# A nanobody against the FDX-ACB domain of phenylalanine–tRNA ligase

The starting design is a 115-residue nanobody modelled against the FDX-ACB domain of the phenylalanine–tRNA ligase beta subunit from Staphylococcus haemolyticus. All structures and binding outcomes here are computed predictions, not measurements.

Target sequence: PKFPGVTRDIALEVNHDVPSSELKQIIHNNGEDILQSTLVFDVYEGEHLEKGKKSVAIRLNYLDTEDTLTDERVSKIHDKILEALQAQGATIR

Starting design: QLQLVESGGGLVQAGGSMRLSCAASRNIYYLIMGWHRQAPGKQRELVAKIALLATDYADSVKGRFTISRDNTKNTVYLQMNSLKVEDTAVYYCAAYDPATGKRYWGQGTQVTVSS

Folding the sequences together gives this model.
Amino acid sequence: PKFPGVTRDIALEVNHDVPSSELKQIIHNNGEDILQSTLVFDVYEGEHLEKGKKSVAIRLNYLDTEDTLTDERVSKIHDKILEALQAQGATIR
Amino acid sequence: QLQLVESGGGLVQAGGSMRLSCAASRNIYYLIMGWHRQAPGKQRELVAKIALLATDYADSVKGRFTISRDNTKNTVYLQMNSLKVEDTAVYYCAAYDPATGKRYWGQGTQVTVSS
């Protein structure tokens, strides 16, 4: 790409039966034009989580094809995504 | 505008079960739905809530109550098992719309648990 991208990883605690597609849908609905991709790279259901919950780790890749992304712009959009996930019940770990 | 109508309350013996229903007047898919209760002389308290990504329960009802929803019927349920006298209260259906910040309440349904 012509300009550098930015990667952020998040971990979400959600009910165990929530499909990854639902998480991705909420994330992409709030990523505007700079969110290029999401990747679920880990799913954890272990003794450190409340029964019936899982932790889903997701890598978000941000890129602006016309300009260099600023930390401020990425943080604003990233916070919007986190707020949308939390509004629907996710806990950010 | 959202109307919520509770049903299913009544009298039940301790140790028994009861299911409450809450019918909403429009689509609830993105709404945060919940049940609250208020016993005489006490503050209204959250019992359970359900959102797209998680459910949450008050400690006093965990393992005994289950919240669920049927988005095709715009209806939320509270299955109450192993009922105790202290569960006696008026139960209110609630909705929160995170897009607008508005909260909505039903009129309530009485649940009375006798020993």

Numbering runs sequentially along each chain, without an antibody scheme. The binder's CDR1 and CDR2 loops gather around target Q88, which contacts binder Y30, I32, A51, L52 and L53. Binder L53 also nestles among target V14, L23, I26 and L85. Further out, binder Y29 hydrogen-bonds to target E22, binder T55 to target N15 and K53, and binder K62 forms a salt bridge with target E50.

Each mutant is built from the best design so far, called the reference, and compared with it. Substitutions always refer to the binder.

## 1. A51G and L52I

Where does the A51G, L52I mutant land relative to the reference?

Result: Slightly below it in predicted binding, so the starting design stays. In CDR2, I52 keeps leucine's contacts with target Q88 and also reaches E22 and I26, while G51, lacking a side chain, only grazes Q88. This mutant alone cannot separate the two effects.

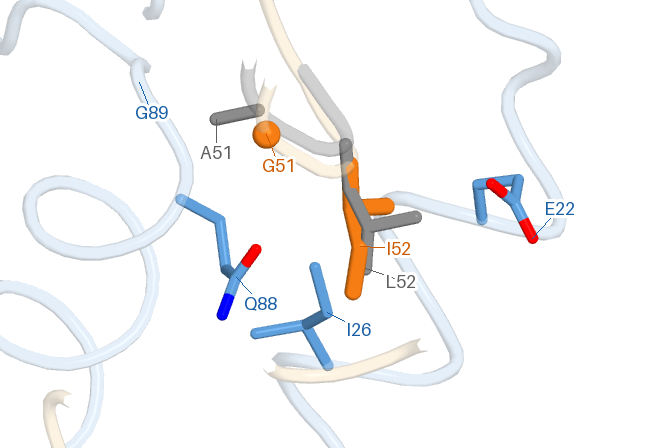
L52I and A51G, with old side chains in gray, new in orange, and target E22, I26, Q88 and G89 in blue. Only one of the repeated predictions is pictured each time, with dashes for its possible hydrogen bonds; the discussion ignores those that don't recur across predictions.

## 2. L52I

What happens to binding with L52I alone?

Result: It is predicted to improve slightly, and this mutant becomes the reference. Isoleucine branches closer to the backbone than leucine, a shape that seems to suit its added packing against target E22 and I26. By comparison, A51G was the liability in mutant 1.

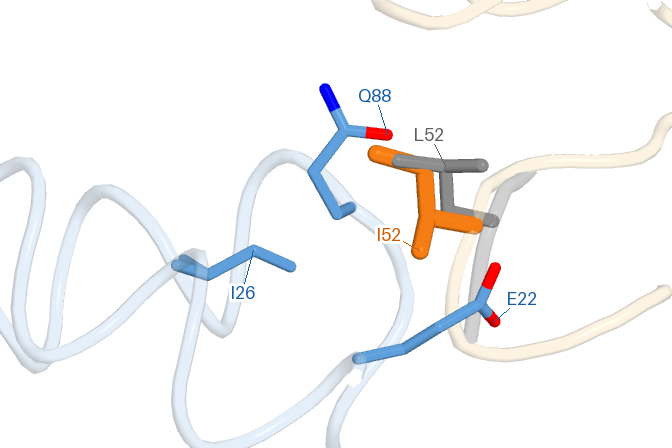
L52I with target E22, I26 and Q88.

## 3. Y29Q, Y30F, I32V and T55I

Where does a mutant with Y29Q, Y30F, I32V and T55I stand?

Result: Behind the reference in predicted binding. In CDR1, Q29 loses the hydrogen bond to target E22, F30 loses those the reference's Y30 makes to target Q25 and N29, and V32 leaves target Q88 to brush A87. In CDR2, I55 retains only a backbone hydrogen bond to target N15. Binder D56 gains a salt bridge with target K53 but nears the like-charged E50. No single substitution can be blamed.

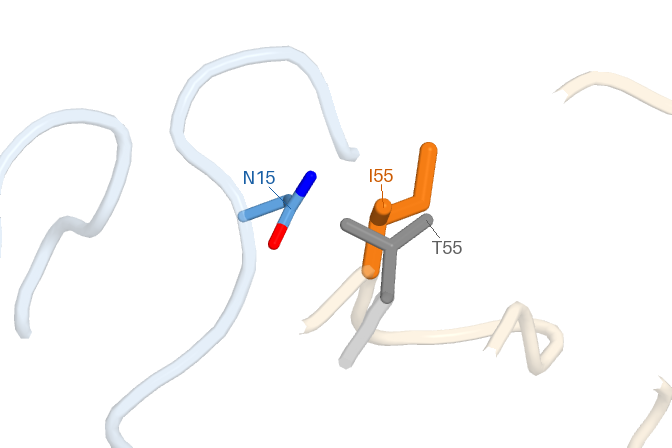
T55I with target N15.

## 4. L53Q and T55D

Would the L53Q, T55D mutant bind less well than the reference?

Result: Yes, far less well by prediction. It cannot be placed reliably on the target, so its contacts are unknown. Putting polar glutamine where L53 filled a hydrophobic patch is a plausible cause, though a charge in place of the hydrogen-bonding T55 may contribute.

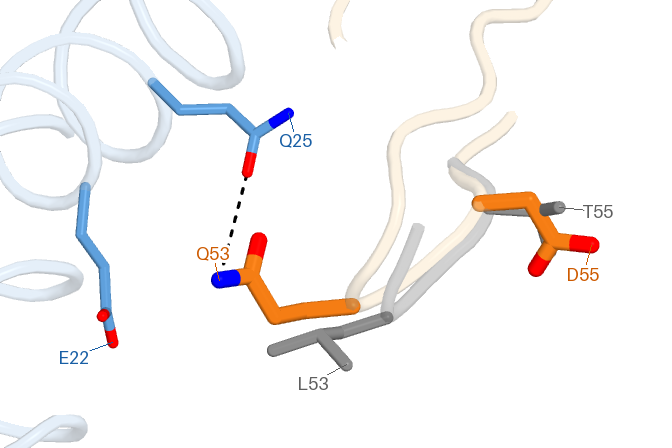
L53Q and T55D with target E22 and Q25, the old binder laid onto the new pose.

## 5. Y30F

Does Y30F improve, impair or maintain binding?

Result: It likely maintains predicted binding, and the reference stays. Removing the hydroxyl costs the hydrogen bonds to target Q25 and N29, while the backbone bond to target Q88 survives. Those two bonds apparently add little here, perhaps because water satisfies the same groups equally well.

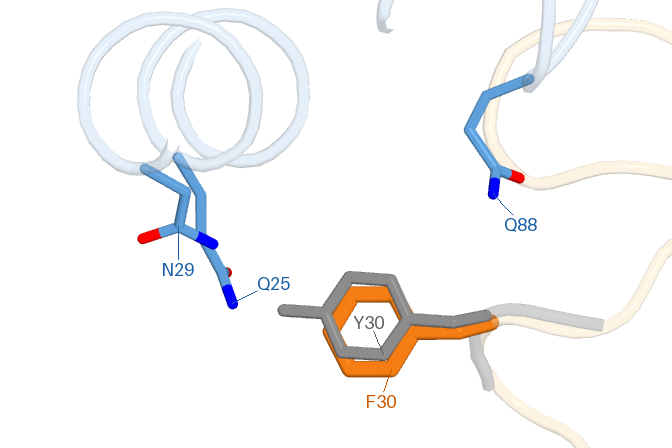
Y30F with target Q25, N29 and Q88.

## 6. Y29K, Y30F, L31Y and A51G

Does a mutant with Y29K, Y30F, L31Y and A51G hold the target more tightly?

Result: Seemingly not; its modelled grip loosens. K29 replaces a hydrogen bond to target E22 with a salt bridge, and F30 again gives up target Q25 and N29. Y31, replacing a leucine with no lasting contact, merely skims target Q88, as does G51. The contacts do not single out a cause.

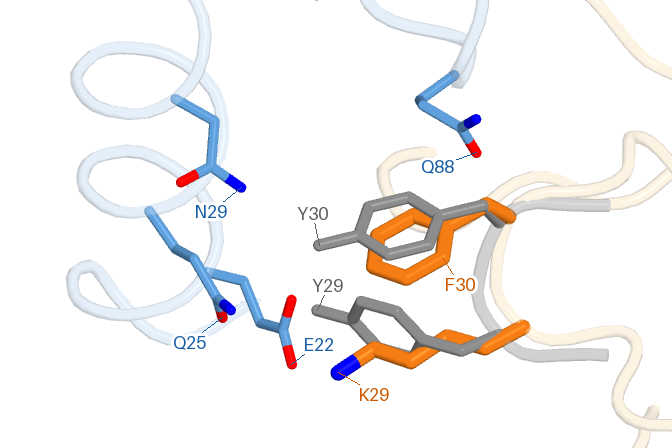
Y29K and Y30F with target E22, Q25, N29 and Q88.

## 7. Y30L and A54H

Where does the Y30L, A54H mutant fall relative to the reference?

Result: Far below it in predicted binding. L30 cannot make tyrosine's hydrogen bonds to target Q25 and N29. In CDR2, H54 still rests on target G89 and adds a hydrogen bond to target K53, but neighbouring binder T55 loses its backbone bonds to target N15 and K53. Either substitution could be responsible.

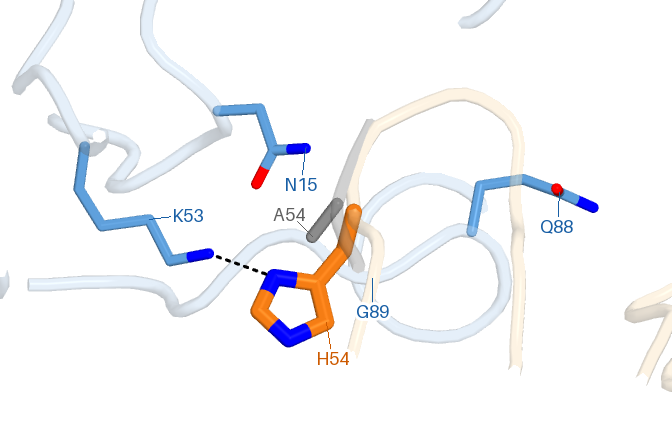
A54H with target N15, K53, Q88 and G89.

## 8. K102Q

What happens to binding if we go with K102Q?

Result: Predicted binding is roughly unchanged, and the reference stays. Neither lysine nor glutamine at this CDR3 position makes lasting contact with the target, which probably explains the tolerance.

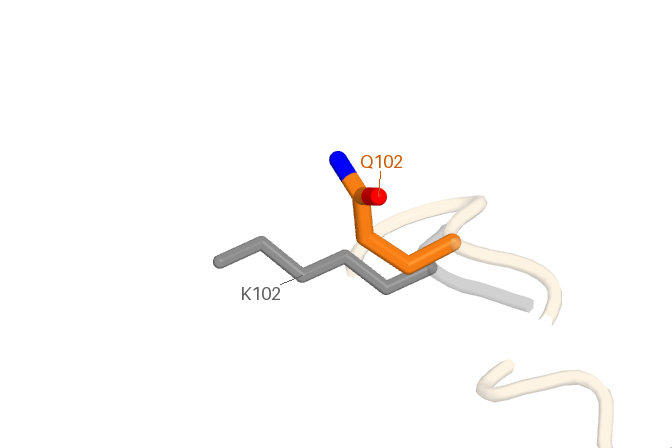
K102Q, with no target residue close enough to draw.

## 9. A54H

Where does A54H alone stand against the reference?

Result: Far behind it in predicted binding, so this substitution could account for mutant 7. H54 again bonds to target K53 while binder T55 loses both backbone bonds, and binder Y29 loses its bond to target E22. The bulky ring probably fits poorly where alanine lay against target G89, disturbing its neighbours.

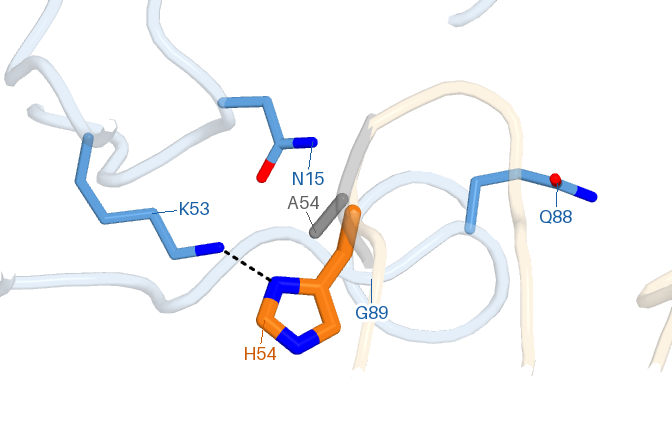
A54H with target N15, K53, Q88 and G89.

## 10. Y29K and A51G

Would the Y29K, A51G mutant bind less well than the reference?

Result: No, it is predicted to bind slightly better, and it becomes the reference. K29 forms a salt bridge with target E22, while G51 nearly loses touch with target Q88. Binder Y30 now lies against target Q25 and I26, though binder L53 loses target V14, N15 and L85. Only Y29K separates this design from mutant 1, so lysine earns the credit, plausibly through charge pairing.

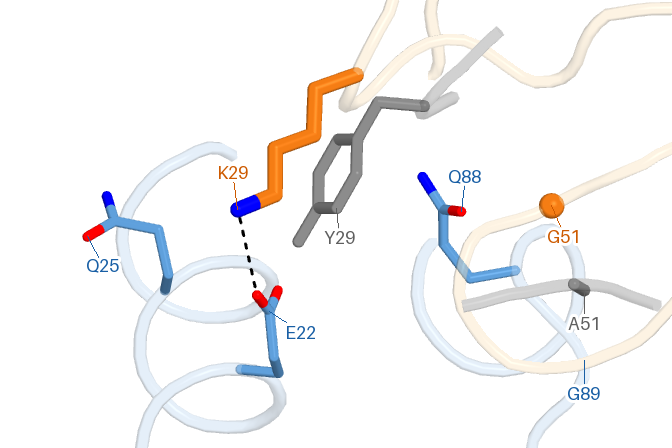
Y29K and A51G with target E22, Q25, Q88 and G89.

## 11. Y30I and I32V

Do Y30I and I32V together improve, impair or maintain binding?

Result: They likely maintain predicted binding, and neither is kept. The smaller I30 gives up packing against target Q25 and I26, and V32 scarcely reaches target A87 and Q88. Binder L53 regains target V14, N15 and L85 while losing V18 and G89, a shift that may offset the CDR1 losses.

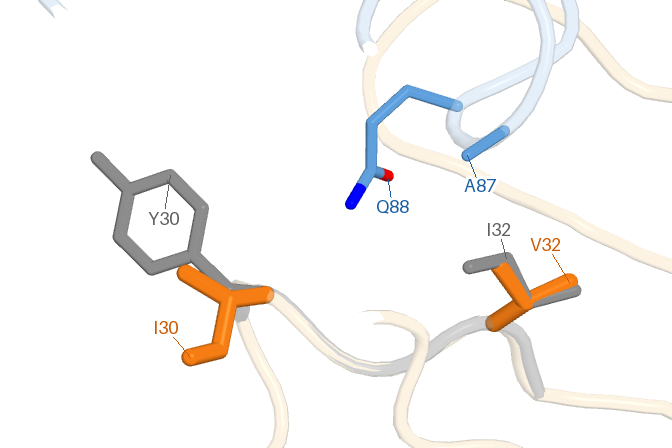
Y30I and I32V with target A87 and Q88, the old binder laid onto the new pose.

## 12. I52N

Does the I52N mutant hold the target more tightly?

Result: Seemingly not; its predicted grip loosens greatly, and no reliable binding arrangement emerges. I52 lay against target E22, I26 and Q88. Asparagine is similar in size but polar, which suggests this position needs a hydrophobic side chain such as isoleucine or leucine.

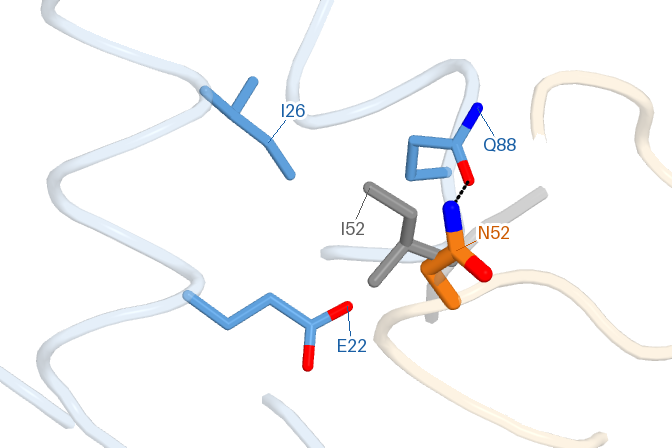
I52N with target E22, I26 and Q88.

## 13. K29Y, Y30F, I32V and K102Q

Where does a mutant with K29Y, Y30F, I32V and K102Q land?

Result: Above the reference in predicted binding, and all four substitutions carry forward. The restored Y29 trades the salt bridge with target E22 for packing and a hydrogen bond at target Q25. F30 lies against target Q25 and N29, where tyrosine met Q25 and I26. V32 keeps contact with target A87 and Q88, Q102 stays out of the interface, and binder P98 gains target A87. Y30F and K102Q were each neutral earlier, so the gain seems to depend on the combination or its background.

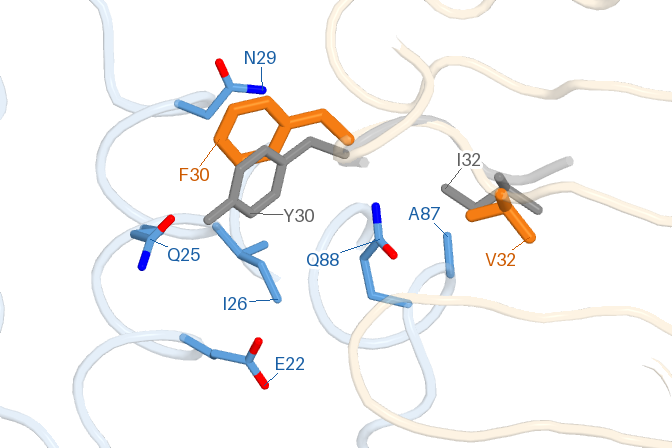
Y30F and I32V with target E22, Q25, I26, N29, A87 and Q88.

## 14. F30Y

What happens to binding with F30Y?

Result: It is predicted to get much weaker, so F30 stays. Y30 keeps the backbone bond to target Q88 but no longer packs against target Q25 and N29. Binder Y29 also loses target Q25, and binder V32 loses target A87. The same hydroxyl made little difference in mutant 5, suggesting that the ring now sits where it is harder to accommodate.

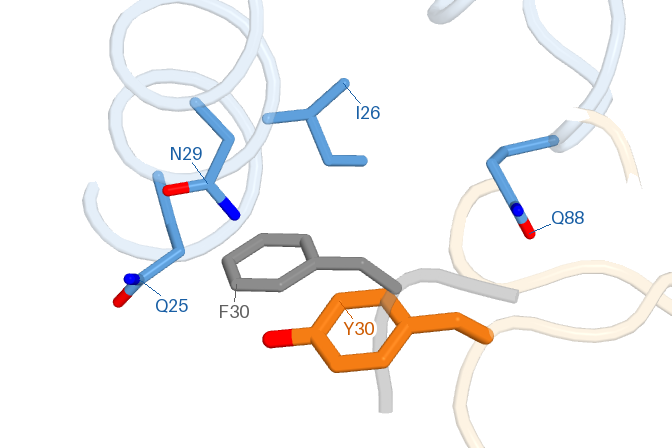
F30Y with target Q25, I26, N29 and Q88.

## 15. Y29Q

Where does the Y29Q mutant stand against the reference?

Result: Far behind it in predicted binding, so Y29 stays. Glutamine loses tyrosine's hold on target Q25 and finds no stable partner. Binder F30 also comes away from target Q25 and N29, suggesting that the two aromatic residues support each other's placement.

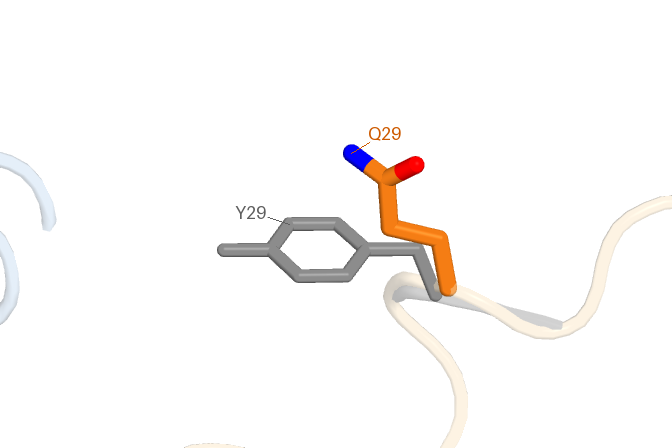
Y29Q, the old binder laid onto the new pose, with no target residue close enough to draw.

## The final design and what the target wants

Mutant 13 is the best overall and is predicted to bind far better than the start, with a confidently modelled interface. It carries Y30F, I32V, A51G, L52I and K102Q.

Final design: QLQLVESGGGLVQAGGSMRLSCAASRNIYFLVMGWHRQAPGKQRELVAKIGILATDYADSVKGRFTISRDNTKNTVYLQMNSLKVEDTAVYYCAAYDPATGQRYWGQGTQVTVSS

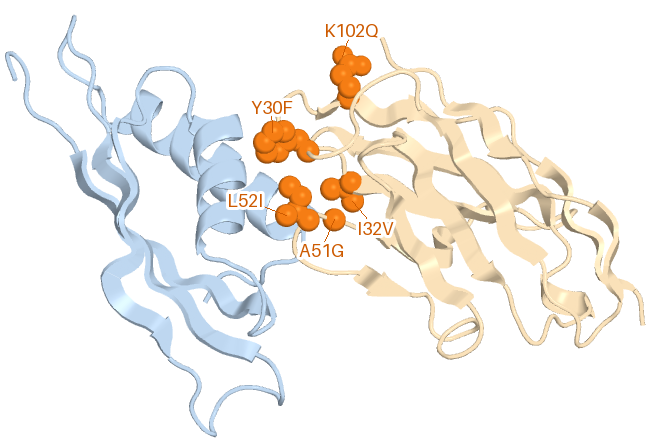
The final complex, with the target in pale blue, the binder in pale orange and side chains that differ from the start as orange spheres.

The predictions favor a hydrophobic CDR2 core, with binder I52 against target E22, I26 and Q88, and binder L53 against a patch including target V18, L23 and I26. Target Q88 anchors backbone hydrogen bonds from binder positions 30, 52, 53 and 54, and a small alanine at 54 suits target G89.

In CDR1, they favor Y29 paired with F30 along the target helix bearing Q25 and N29, although K29 paired with target E22 helps in an earlier background. Binder V32, Y96 and P98 complete the interface around target A87, while position 102 accepts lysine or glutamine.

They disfavor asparagine at binder position 52, the polar pair Q53 and D55, histidine at 54, glutamine at 29 and, in the final background, tyrosine at 30. Across these mutants, preserving close packing appears to matter more than adding a hydrogen bond.